Designing a minibinder against a Parcubacteria tail protein

The target is a tail protein from a Parcubacteria group bacterium, or possibly one domain of it. Its binding site is built mostly from loops and mixes acidic side chains with small polar and hydrophobic ones.

Target sequence: MAFVDAESGAILYEKEGEGTIVLAGTVTKGDILGYSAGWKIAIATTGGVVQARCVAGEDGVSGQRIVVYFDRVVMGGRFSGGTAGAALYVAEASGEDGHYIETAPSTSGDATKKIGYMVSASIGVITPLYADDSTVA

The starting minibinder, 93 residues long: SSFIRMMKLIIMALRNPGSPREDIKRQANRFSFRLKQAGPEELSEEDRRLLRKVERALKEYVERFGEVSEEEKEEVIRILEEAVRELEERENQ

Predicted structure:
Amino acid sequence: MAFVDAESGAILYEKEGEGTIVLAGTVTKGDILGYSAGWKIAIATTGGVVQARCVAGEDGVSGQRIVVYFDRVVMGGRFSGGTAGAALYVAEASGEDGHYIETAPSTSGDATKKIGYMVSASIGVITPLYADDSTVA
Amino acid sequence: SSFIRMMKLIIMALRNPGSPREDIKRQANRFSFRLKQAGPEELSEEDRRLLRKVERALKEYVERFGEVSEEEKEEVIRILEEAVRELEERENQ
Repeated sequence: MAFVDAESGAILYEKEGEGTIVLAGTVTKGDILGYSAGWKIAIATTGGVVQARCVAGEDGVSGQRIVVYFDRVVMGGRFSGGTAGAALYVAEASGEDGHYIETAPSTSGDATKKIGYMVSASIGVITPLYADDSTVA
Repeated sequence: SSFIRMMKLIIMALRNPGSPREDIKRQANRFSFRLKQAGPEELSEEDRRLLRKVERALKEYVERFGEVSEEEKEEVIRILEEAVRELEERENQ
């Protein structure tokens, strides 16, 4: 079974680095977020990269202040088909903005920062700031 | 289901006067991607037809963004609300 991020139903078992931010776009709890002219979902795709910074603690729309976690989140509920030990990245495909994926982006210019790792088929540890920002050569 | 939560969030975004146009387009794209990803074990054929109607309404709204009247936006919201209601009823049976 391949890795799936259903982008809904996130359960945040551990949450570190709590803060608040004002959204510039729609997010769902558990989404990986970054800053580019405001806080929004992280984007791996070149031409509009938004590097990962934190995890959304709640759903929200543009203009709302929400809780976020900058340091570390242990997350389940939205993942299936994961491989324990696999690295996590921001997905690079259109329509997958703000999704997690186990496949490192391979398109030149796409964001390729490791943002966490899976600990089981369904639970991941998200660490938005542990690795340096990077893009594919 | 993830689709119910996604549709509820899209309704919130459509009702939010501060939502930029790119935000609605992004949400429509996420919906379409998730719908394509869902296999027959996740969605019945009946539910898939319902969600494809939602997808079409969102795509048309995004294509006409900035030209859509408030009445036309309300119609899109109604389509989403009806779909949420239908899916919630089937999940409670």

Every structure and binding outcome here comes from prediction rather than measurement.

At the start, the binder's first helix sets Arg5 against target Asp59 and Leu9 against target Thr26 and Thr28. The following loop reaches target Val61 and Ser62. From the second helix, Arg26 forms a salt bridge with target Asp97, and Arg30 pairs with target Glu7 and Asp31. All mutations are in the binder, and each mutant is built on and compared with the running best.

Does Arg26→Ala/Arg30→Tyr improve or worsen predicted binding? It worsens it greatly. Neither replacement can form the salt bridges these arginines make with the target's acids. Lost charge is a plausible cause, though the mutant has no reliable placement to inspect.

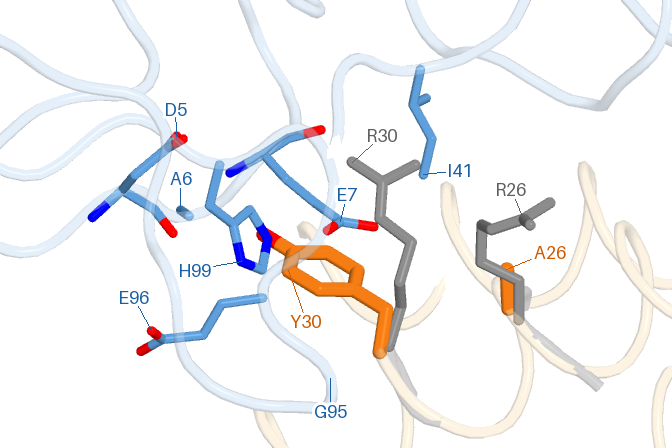
Arg26→Ala/Arg30→Tyr overlaid on the earlier pose, with old side chains in gray, new ones in orange and target residues, including Glu7 and Ile41, in blue. Each close-up shows one of several predicted models, with close polar atoms joined by dashes; some don't hold up in repeat predictions, and the text doesn't count them.

Would Arg5→Lys/Gly18→Leu hurt the binder's grip? No, it is predicted to improve it. Lys5 keeps the salt bridge to target Asp59 and now rests against that residue. In the loop, Leu18 lies against target Ser62, which glycine hardly reaches. Nearby contacts shift too, and either mutation could be responsible. Both carry forward.

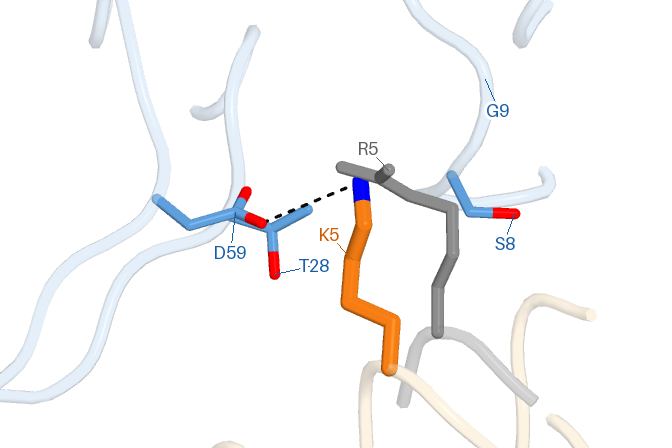
Arg5→Lys beside target Ser8, Thr28 and Asp59.

Does Arg30→Gln/Gln37→Ile make a better or a worse binder? A far worse one in the model, with no dependable bound arrangement. Gln37 only grazes target Val4 and Asp5, so the likelier cause is neutral Gln30, which cannot replace the salt bridges to target Glu7 and Asp31.

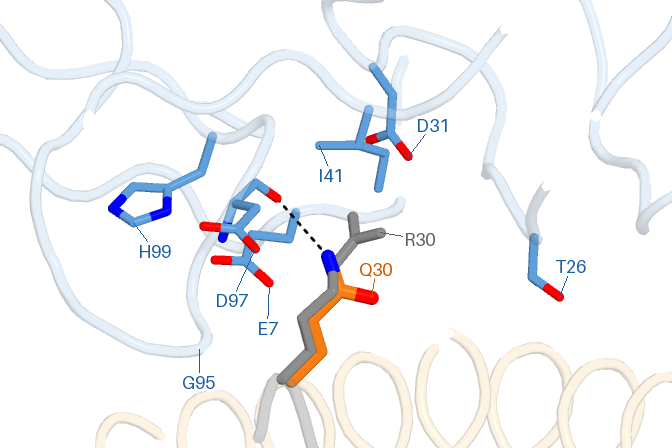
Arg30→Gln near target Glu7, Asp31 and Asp97.

Is predicted binding improved or worsened by Leu9→Gln/Arg30→Tyr? It is sharply worsened, and the docking becomes uncertain. The mutant loses Arg30's charge and puts a polar amide where leucine meets target Thr26 and Asp59. Both changes may cost something.

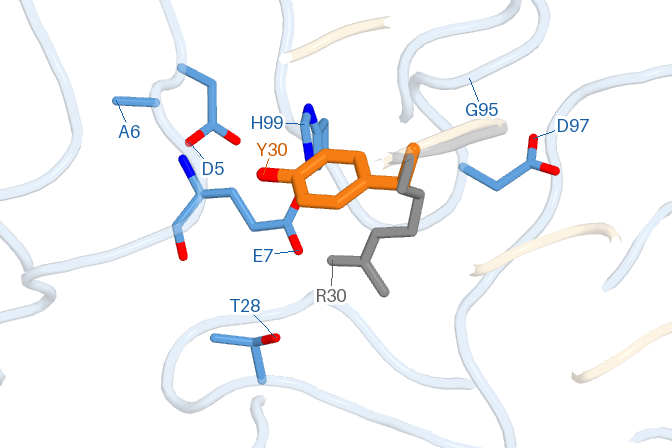
Arg30→Tyr overlaid on the earlier pose near target Glu7 and Asp97.

Would Asn16→Ala/Gln37→Arg loosen the binder's hold? Yes, binding is expected to weaken. Alanine cannot make Asn16's hydrogen bond to the backbone of target Ser62, and Arg37 only brushes target Asp5, gaining no salt bridge. Binder Lys5 and Leu18 also lose packing.

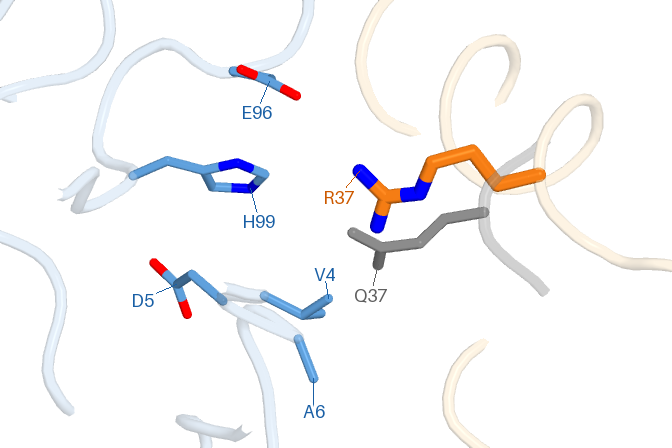
Gln37→Arg near target Val4, Asp5 and Ala6.

Is the binder better or worse with Arg26→His/Arg52→Glu? Much worse, by prediction. His26 keeps the contact with target Ile41 and adds target Asp97, while binder Leu9 slips off target Thr26. Position 52, on the third helix, has no lasting target contact either way. The contacts explain little, though a more negative binder may suit this acidic site poorly.

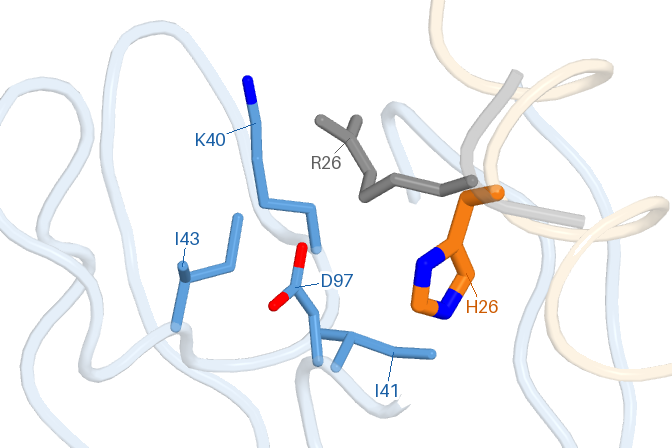
Arg26→His beside target Lys40, Ile41 and Asp97.

Does Gln27→Asn/Arg34→Asn strengthen or weaken modelled binding? It weakens it considerably. On the second helix, Asn27 stays against target Thr26 and even gains a hydrogen bond to it. Asn34, however, loses arginine's hydrogen bond to the backbone of target Ala6, so reduced reach or charge may outweigh that gain.

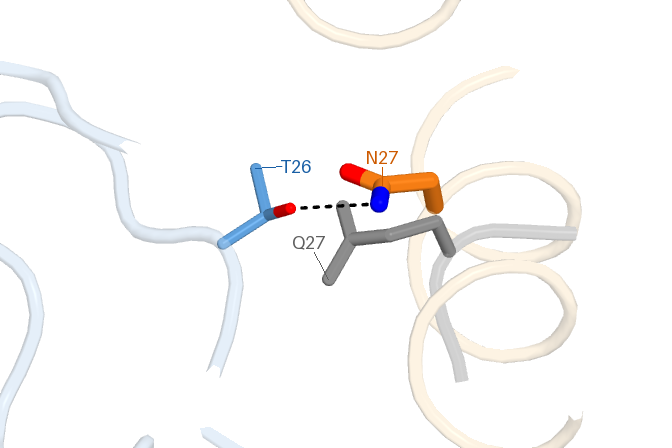
Gln27→Asn beside target Thr26.

Would Lys5→His/Lys53→Arg hurt the grip? No, the computed grip improves. His5 trades the salt bridge for hydrogen bonds to target Ser8 and Asp59, and nestles against that serine. Binder Leu9 regains target Thr28, and binder Asn16 regains target Val61. Position 53 makes no steady contact, which suggests, without proving, that histidine's compact polar ring is what helps. Both mutations join the running best.

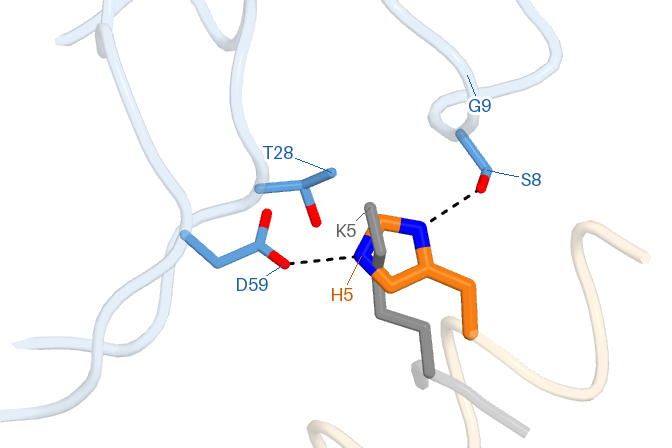
Lys5→His beside target Ser8, Thr28 and Asp59.

Does His5→Arg/Arg26→Asn give a better or a worse binder? The prediction is a much worse one. Arg5 restores the salt bridge to target Asp59 but gives up histidine's hydrogen bonds. The short Asn26 no longer reaches target Ile41, and binder Asn16 comes away from target Val61. The salt bridge apparently cannot cover these losses.

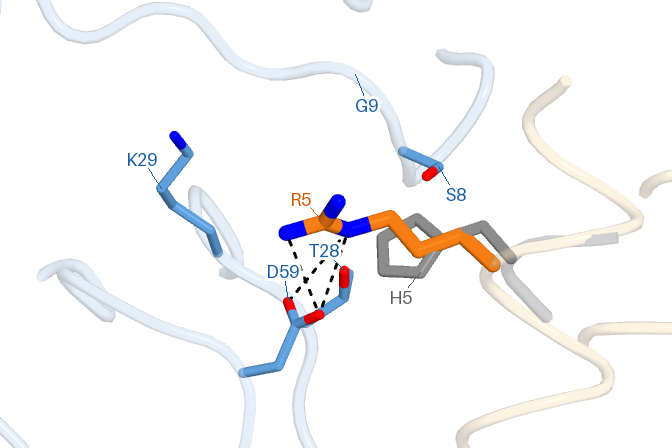
His5→Arg near target Ser8, Lys29 and Asp59.

Does Met6→Gln/Leu9→Tyr help or harm predicted binding? It harms it badly, leaving no trustworthy complex. Met6 only skims target Glu7, whereas Leu9 fits against target Thr26 and Thr28, where a tyrosine ring may be too bulky.

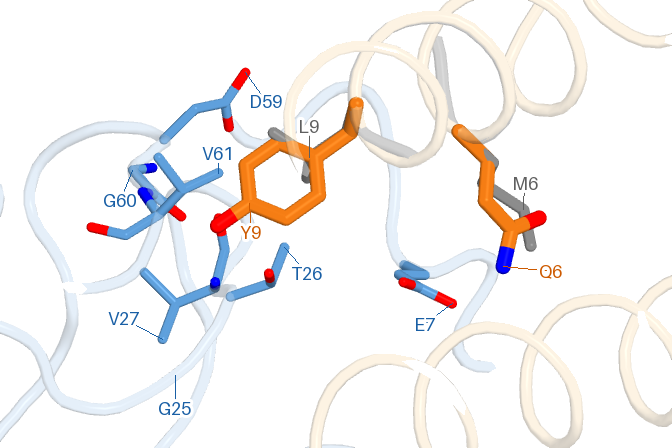
Met6→Gln/Leu9→Tyr overlaid on the earlier pose near target Glu7, Thr26 and Asp59.

Would Leu9→Ile/Asn16→Val weaken the hold? Yes, severely in the model, which cannot place the binder with confidence. Isoleucine branches closer to the backbone than leucine and may fit the target's threonines poorly. Valine, meanwhile, has no side-chain amide to bond with target Ser62.

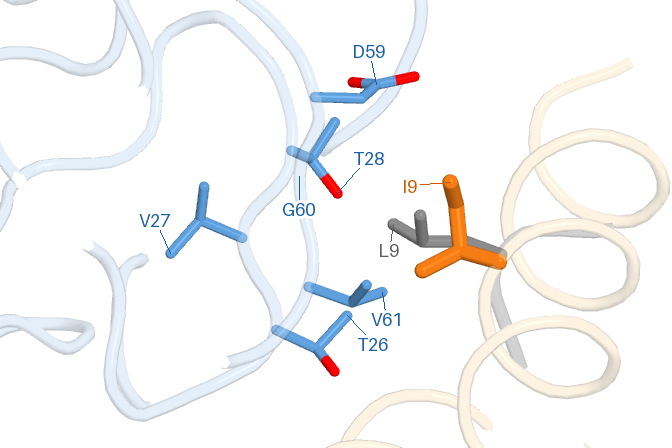
Leu9→Ile overlaid on the earlier pose near target Thr26 and Thr28.

Is Leu9→Tyr/Arg26→Trp a better or a worse binder? It is predicted to be far worse, with no convincing fit. Large rings replace the side chains that meet target Thr26, Thr28 and Ile41, so crowding is possible, and a positive charge disappears too.

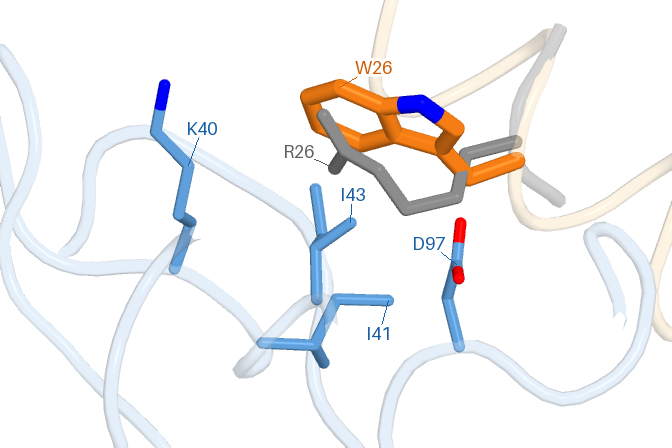
Arg26→Trp overlaid on the earlier pose near target Lys40, Ile41 and Asp97.

Does Leu18→Phe/Arg30→Met improve or worsen computed binding? It worsens it greatly, and the bound position is unresolved. Methionine might mimic arginine's packing against target Glu7 and Ile41, but it cannot form salt bridges. Any effect of the larger Phe18 near target Ser62 cannot be separated out.

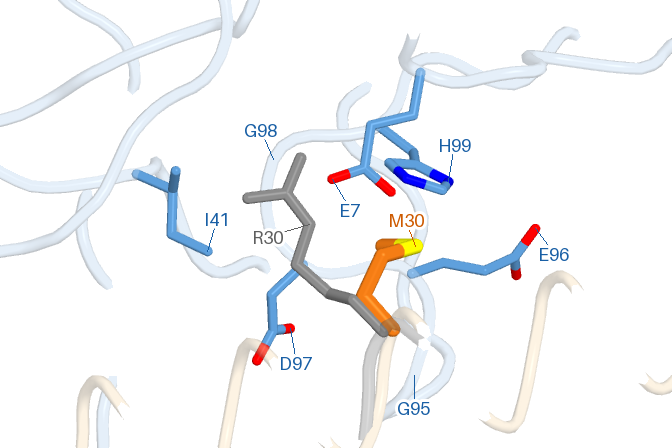
Arg30→Met overlaid on the earlier pose near target Glu7, Ile41 and Asp97.

Would Leu18→Ile/Phe33→Leu hurt the grip? Yes, a large loss is predicted. Ile18 still meets target Ser62, but Leu33 scarcely reaches target Gly95, where phenylalanine covers both it and target Glu96. That loop may need the broad face of a ring.

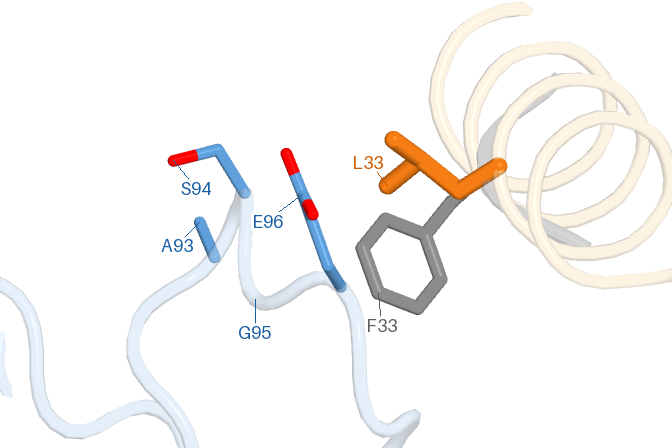
Phe33→Leu beside target Ser94, Gly95 and Glu96.

Does His5→Tyr/Gln37→Ile leave the binder better or worse? Far worse, according to the prediction. Tyr5 holds no steady contact, so the hydrogen bonds to target Ser8 and Asp59 vanish, and binder Asn16 loses its packing against target Val61. Ile37 stays at the fringe and seems to offer little in return.

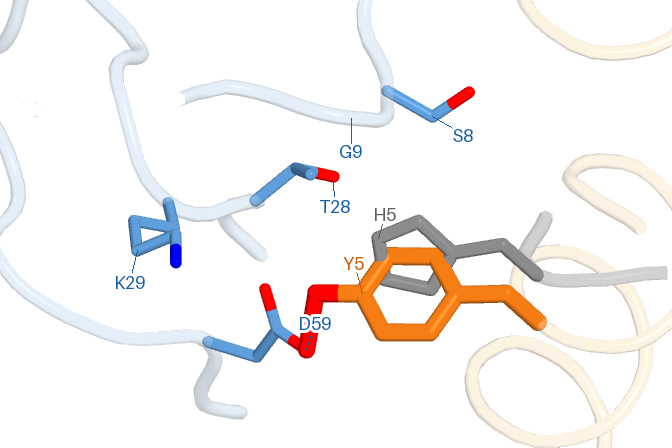
His5→Tyr near target Ser8, Thr28 and Asp59.

Does Met12→Gln/Pro20→Ser improve or worsen predicted binding? It improves it, and both mutations are kept. Position 12 only brushes target Val61 before and after, while Ser20 loses proline's faint touch on target Ala24 and Ser62. The contacts do not explain the gain.

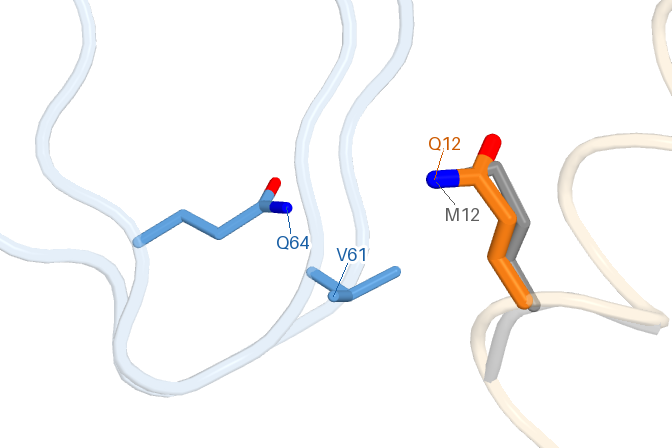
Met12→Gln near target Val61 and Gln64.

That mutant is the best design overall, predicted to bind far better than the start and with a confidently modelled interface. It differs from the start by Arg5→His/Met12→Gln/Gly18→Leu/Pro20→Ser/Lys53→Arg.

Final sequence: SSFIHMMKLIIQALRNPLSSREDIKRQANRFSFRLKQAGPEELSEEDRRLLRRVERALKEYVERFGEVSEEEKEEVIRILEEAVRELEERENQ

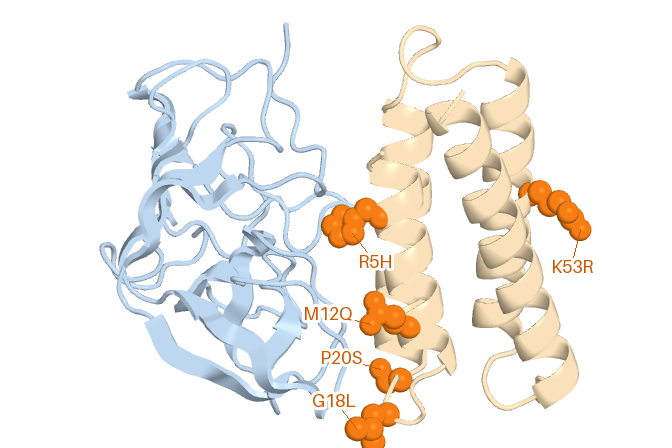
The final complex, with the target in pale blue, the binder in pale orange and side chains that differ from the start as orange spheres.

What does this target want? Since mutations come in pairs, each position's preference is an inference. On the first helix and loop, the predictions favor histidine at 5, hydrogen bonding to target Ser8, Thr28 and Asp59, and leucine at 9, against target Thr26 and Thr28. They also favor Asn16 bonding to the backbone of target Ser62, with Leu18 packed alongside.

On the second helix, they favor Arg30 between target Glu7 and Asp31, Arg26 along target Ile41 and Asp97, an aromatic Phe33 over target Gly95 and Glu96, and a long Arg34 reaching target Ala6. Binder Asp23, never varied, joins Gln27 in hydrogen bonding to target Thr26. The predictions argue against removing the interface arginines' charge, reshaping Leu9, dropping Asn16's amide, shrinking Phe33 or putting a larger side chain in place of His5.